Side-chain edits in a minibinder against a HicB family antitoxin

The target is a type II toxin-antitoxin system HicB family antitoxin.

Target sequence: MLVKITAIIQKEEDWYVAKCIENNVASQGKTIEDAISNLTEAVQLYYEDDDAIIENHQTLITTLEVAI

Starting binder: SLEKLIIFQAENNAKSMRRRYGASDETFEIVLDAHREFGDAYIEYAKELHRVLGDRITDSEILYMFLRALREFYAEVSAIVRANQ

Predicted complex (target, then binder):
């Protein structure tokens, strides 16, 4: 079964941290590609849990410019 | 579970170190064991956080804290690995 997730990736120090918005699972890696691969595996482990809940929400992402 | 995710992240860190430094199978087993022990200790810490803080702390917050701790642990262990190459 395929589950579509949304990942936010941010650089923290010399690591890339990836977080799944839908379930708050996070992972990290030395490259963006590693962070994504590691998050994918972590999310797979999360959904192997018998009490994990699959939610099917529409996720929309945008960016804004705000004067400060 | 949080425990499975903690151990996965620890093992993933060890695998990243092997990829970066090209460790022998013997060295990798030592690094992997060290990361697993660190993860096991953190699981006990996570249980204490839940006991003390209850629902004031979430599993995702504990996991995020662990990721930060792992980066520091990685730096320390990688320095040891490099010194012994």
């Amino acid at each position: 079964m395929l589950v579509k997730i949304t990942a936010i990736i941010q650089k923290e120090e010399d690591w890339y941290v990836a977080k799944c918005i839908e379930n708050n699972v996070a992972s990290q890696g030395k490259t963006i590609e590693d962070a994504i691969s590691n998050l994918t595996e972590a999310v797979q482990l999360y959904y192997e849990d018998d009490d994990a809940i699959i939610e099917n929400h529409q996720t929309l992402i945008t960016t804004l410019e705000v004067a400060i | 579970s949080l425990e499975k995710l903690i151990i996965f992240q620890a093992e993933n860190n060890a695998k990243s170190m092997r990829r970066r430094y090209g460790a022998s199978d013997e060295t990798f087993e030592i690094v992997l064991d060290a990361h697993r022990e660190f993860g096991d200790a953190y699981i006990e810490y996570a249980k204490e956080l839940h006991r003390v803080l209850g629902d004031r702390i979430t599993d995702s917050e504990i996991l995020y804290m662990f990721l930060r701790a792992l980066r520091e642990f990685y730096a320390e262990v990688s320095a040891i690995v490099r010194a012994n190459q």

All structures here, and all verdicts on whether an edit strengthens, weakens or maintains binding, are computed rather than measured.

The first variant makes the edit L67→E in binder helix 3, where the leucine lies against target strand residues A26, S27 and Q28 and makes a backbone hydrogen bond to Q28. It underperforms the start by a wide margin in silico and has no reliable docked pose. Burying a carboxylate against this strand is probably too costly.

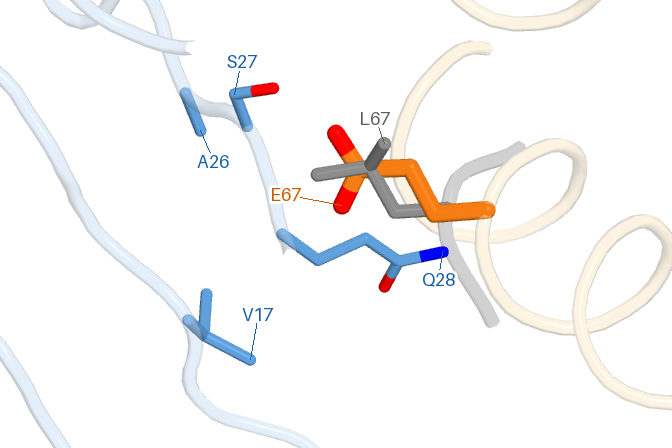
L67→E beside target V17, A26, S27 and Q28, with the old side chain gray, the new one orange and target residues blue. In every panel, a dashed line is a polar contact in that particular model; a bond that most other predictions lack is treated as absent in the text.

D33→E changes a helix 2 aspartate that has no persistent contact with the target. Predicted binding is essentially unchanged, and the start remains the running best. The glutamate finds no partner either. Binder Y74 loses its contact with target K30, at no evident cost.

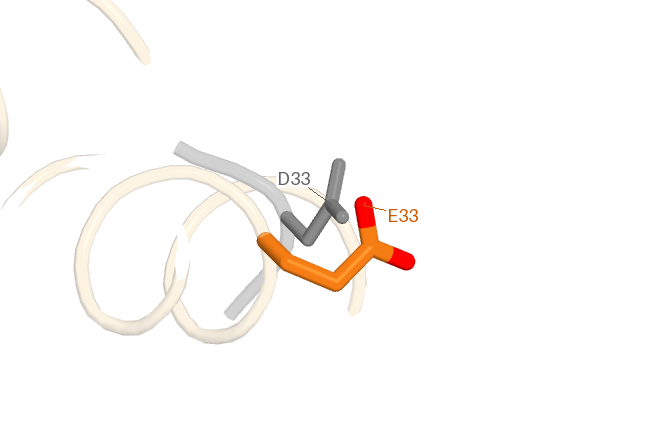
D33→E, with no target residue near enough to be drawn.

R20→E replaces a helix 1 arginine that sits close to another positive charge, target K30. The variant is superior by the score and becomes the running best. E20 forms a salt bridge with K30, so the likely gain is a repulsion turned into an attraction. Binder N13 also settles against target W15.

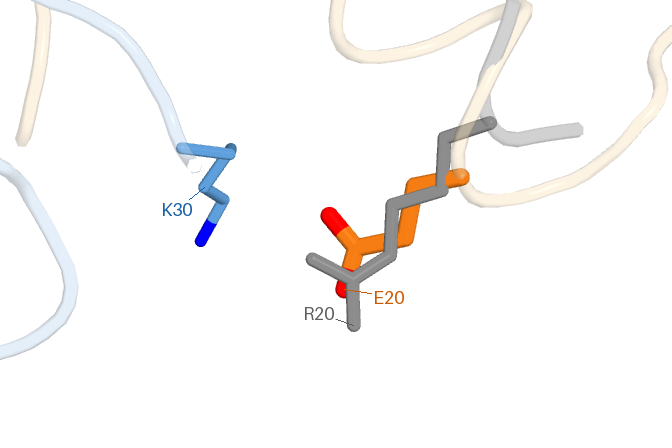
R20→E with target K30.

L63→F and L67→R come together in helix 3, where L63 only grazes target A26 and L67 covers A26 through Q28. Predicted binding is far weaker than for the running best, and the binder cannot be placed with confidence. A charge at 67 is again suspect, though the bulkier phenylalanine could also crowd the strand.

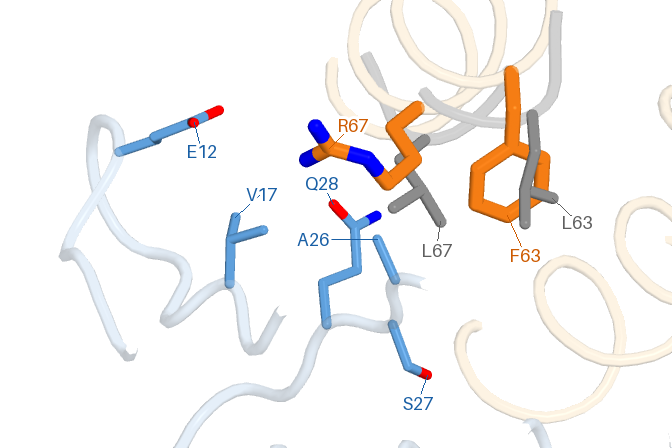
L67→R and L63→F with target E12, V17, A26, S27 and Q28.

The next variant pairs L5→W with E20→K in helix 1. L5 rests on A42 of the target helix, and E20 bridges to target K30. The pair is far inferior by the score. The tryptophan lies against target V25 and Y46 instead, the lysine puts a like charge beside K30, and binder N13 and Y74 lose their respective contacts with target W15 and K30. Both the repulsion and the oversized ring may contribute.

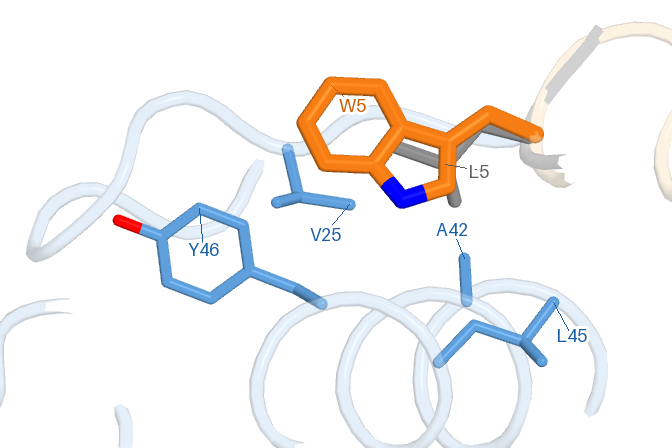
L5→W among target V25, A42, L45 and Y46.

F8→K replaces a helix 1 ring that spreads across N38, E41, A42 and L45 of the target helix. It ties with the running best in silico and is not carried forward. The lysine still lies along E41 and L45 and adds a salt bridge to E41, which also gains a hydrogen bond from binder N12. These polar contacts seem to repay the lost packing.

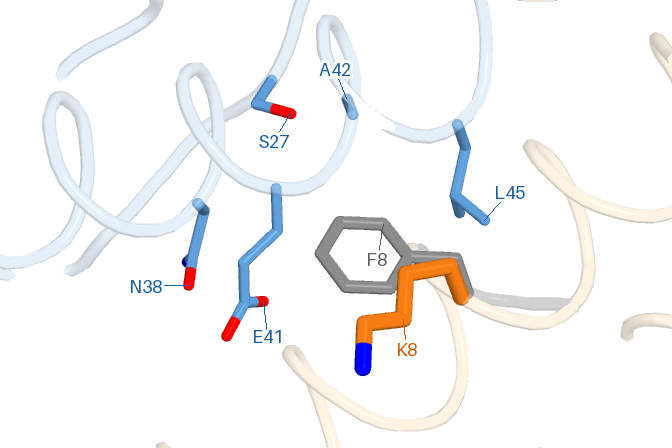
F8→K with target S27, N38, E41, A42 and L45.

R68→K exchanges one basic residue for another at a helix 3 position with no lasting target contact. By the score the two are about equal, so the arginine stays. The lysine does not engage the target either, which presumably leaves the interface indifferent to the swap.

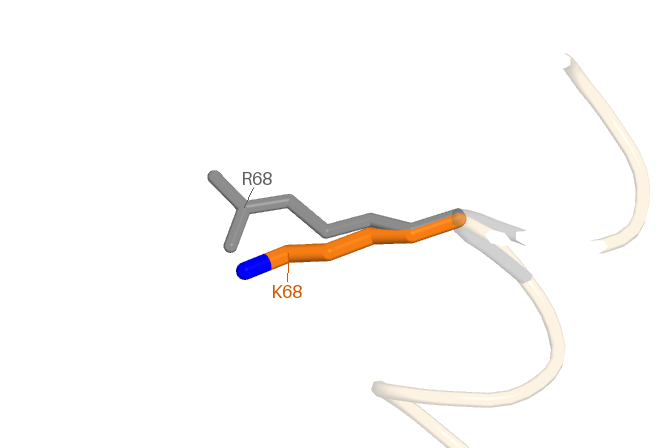
R68→K, with no target residue within drawing distance.

F8→Y and R71→P alter both contacting helices. F8 sits on the target helix, while R71 forms salt bridges with target E12 and E13, leans on W15 and Q28, and hydrogen bonds to Q28. This variant underperforms badly in silico, and no dependable complex emerges. Proline would remove the arginine's contacts and probably distort helix 3, but the tyrosine's share cannot be separated out.

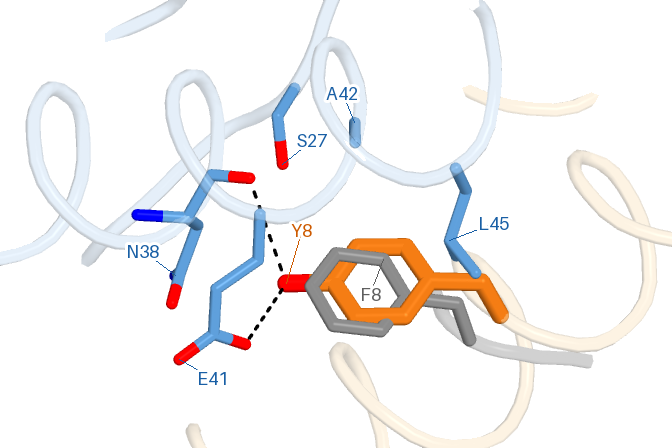
F8→Y with target S27, N38, E41, A42 and L45.

N12→Q is combined with Y64→D. Binder N12, in helix 1, touches and hydrogen bonds to target N38, and Y64, in helix 3, hydrogen bonds to target E12. Predicted binding is stronger, and both edits join E20 in the running best. Q12 keeps the packing against N38 without the hydrogen bond, and D64 forms a salt bridge with target K19. Binder S60 gains a hydrogen bond to the backbone of target N24 and binder L63 closes onto target A26, while R71 gives up its bridge to E12. The new charge pair may help seat helix 3, though this variant alone cannot apportion the credit.

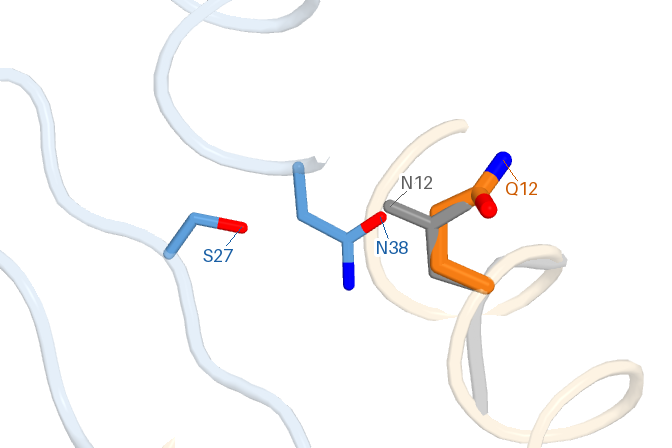
N12→Q with target S27 and N38.

L70→A trims a helix 3 leucine that only brushes target Q28. It outperforms the running best in silico and is kept. The alanine is just as peripheral, but binder Q9 shifts its packing from target S27 to Q28, and its hydrogen bond from the backbone of A26 to that of Q28. Binder N13 loses a hydrogen bond to Q28. The benefit is probably indirect, with the smaller side chain letting its neighbours fit the strand differently.

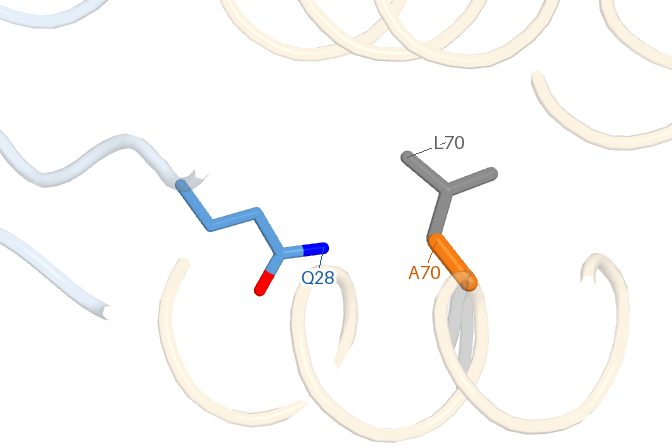
L70→A with target Q28.

Q9→Y and E20→L both fall in helix 1. Q9 hydrogen bonds to target S27 and the Q28 backbone, and E20 pairs with target K30. By the score the variant is far inferior, and its placement on the target is uncertain. Tyrosine is bulkier and cannot reproduce an amide's hydrogen bonding, while leucine cannot form a salt bridge, so either edit could be responsible.

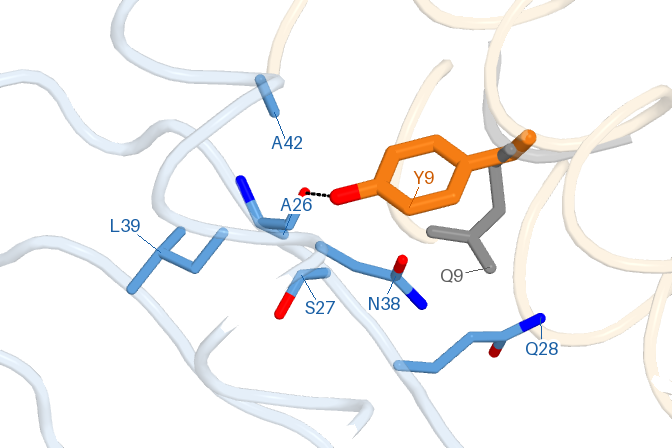
Q9→Y among target A26, S27, Q28, N38, L39 and A42.

Q12→N returns the starting residue to a position where glutamine rests against target N38. Predicted binding is weaker, so Q12 stays. The asparagine keeps the packing and even regains its hydrogen bond to N38, so the contacts do not explain the loss. The comparison does show that glutamine is favored in its own right in this background.

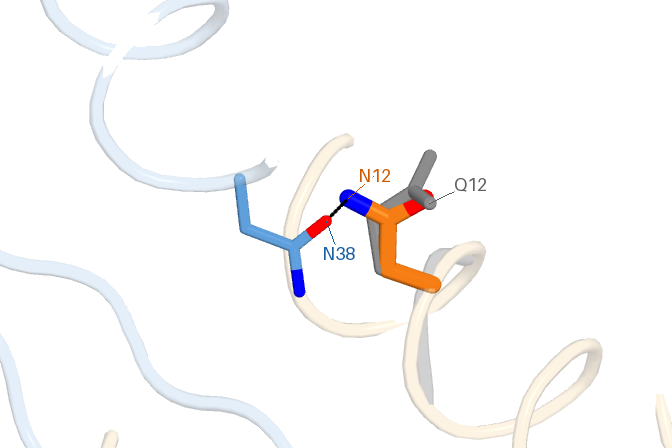
Q12→N with target N38.

E20→L now comes with R71→N. E20 bridges to target K30, and R71 lies against target E12, W15 and Q28, with a hydrogen bond to Q28. In silico the pair greatly underperforms the running best. L20 makes no lasting contact, N71 keeps W15 and the Q28 hydrogen bond but sheds the other packing, and binder L67 loses its backbone hydrogen bond to Q28. The missing charge pair and the shorter reach at 71 plausibly both matter.

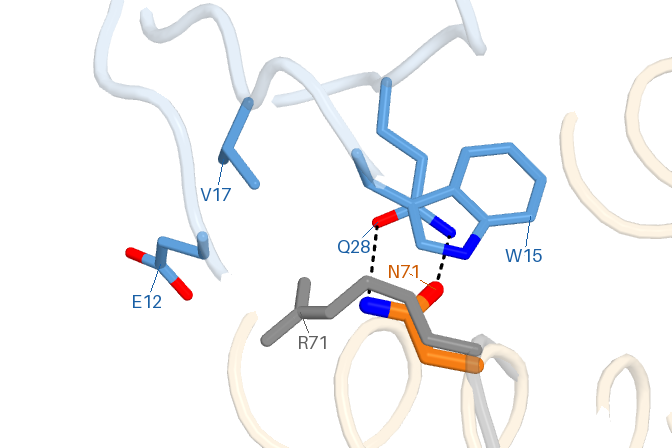
R71→N with target E12, W15, V17 and Q28.

Y74→I replaces a helix 3 ring that contacts target W15 and K30. Predicted binding is much weaker. The isoleucine reaches only W15, and binder Q9 and N13 lose their respective packing against target Q28 and W15. Binder R71 trades its packing against target E12 for salt bridges with E12 and E13, which evidently do not compensate. A short, branched side chain probably cannot cover this surface as the ring does.

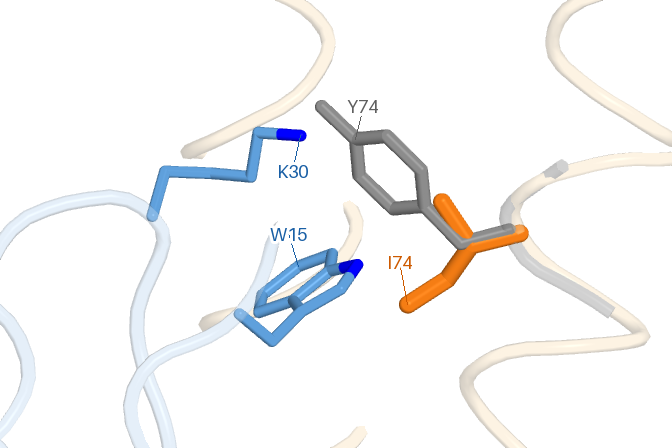
Y74→I with target W15 and K30.

S1→Y changes the binder's N-terminal residue, which makes a backbone hydrogen bond to D49 in a target loop. The result is markedly inferior by the score. The tyrosine lies against target Y46, the bond to D49 is gone, and binder F8 loses contact with target A42. Accommodating the ring may displace the start of helix 1.

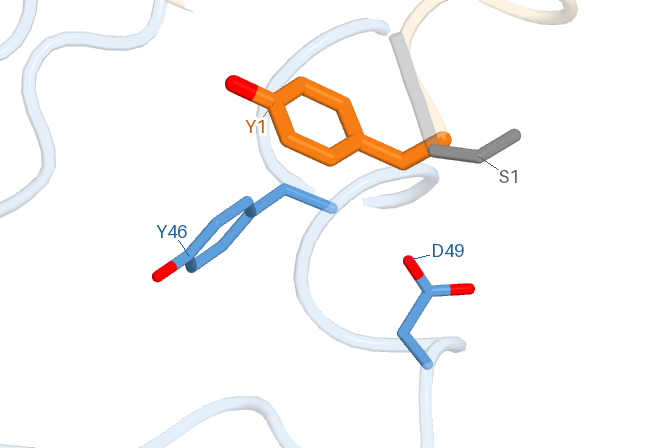
S1→Y with target Y46 and D49.

D64→E lengthens the helix 3 acid that pairs with target K19. Predicted binding holds about level, and D64 is retained. The glutamate makes the same salt bridge, suggesting that a flexible lysine can meet a carboxylate at either length.

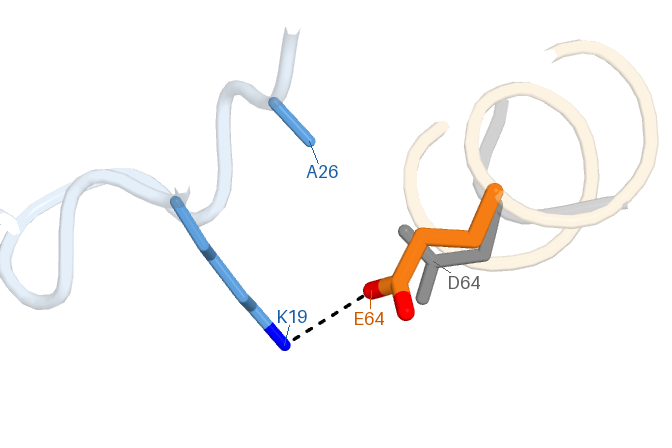
D64→E with target K19 and A26.

The best design overall carries R20→E, N12→Q, Y64→D and L70→A. It far outperforms the start in silico, and its interface is modelled with confidence.

Final binder: SLEKLIIFQAEQNAKSMRREYGASDETFEIVLDAHREFGDAYIEYAKELHRVLGDRITDSEILDMFLRAAREFYAEVSAIVRANQ

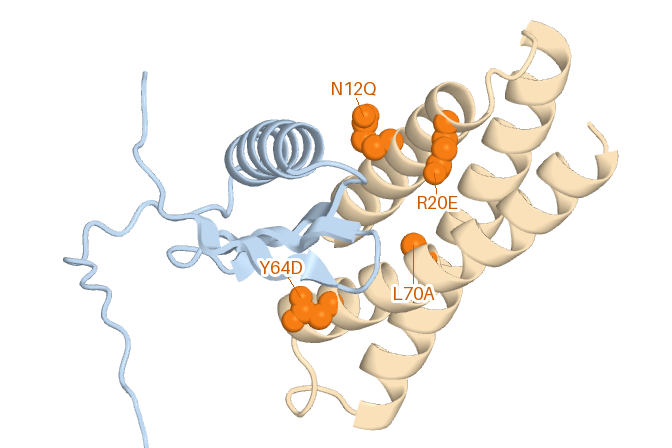
The whole final complex, with the target pale blue, the binder pale orange and the side chains that differ from the start as orange spheres.

The predictions favor a binder that meets the target's A26 to Q28 strand with a leucine at 67, supported by L63, and a hydrogen-bonding glutamine at 9, while a small residue at 70 appears to leave room for the fit. Around target W15 they favor a long arginine at binder position 71 and an aromatic ring at 74. Along the target helix the binder uses L5, F8 and Q12, with lysine tolerated at 8 and glutamine preferred to asparagine at 12, and its small S1 reaches target D49. The favored charges are complementary: binder E20 faces target K30, either acid at binder position 64 faces target K19, and the unedited binder R19 faces target D34.

The predictions argue against a charge at binder position 67, a positive residue at 20, tyrosine at 1 and isoleucine at 74. Large rings at 5, 9 and 63, leucine at 20, and proline or asparagine at 71 also look unfavorable, though each appears only alongside another edit. Conservative swaps away from the interface, at 33 and 68, make little computed difference.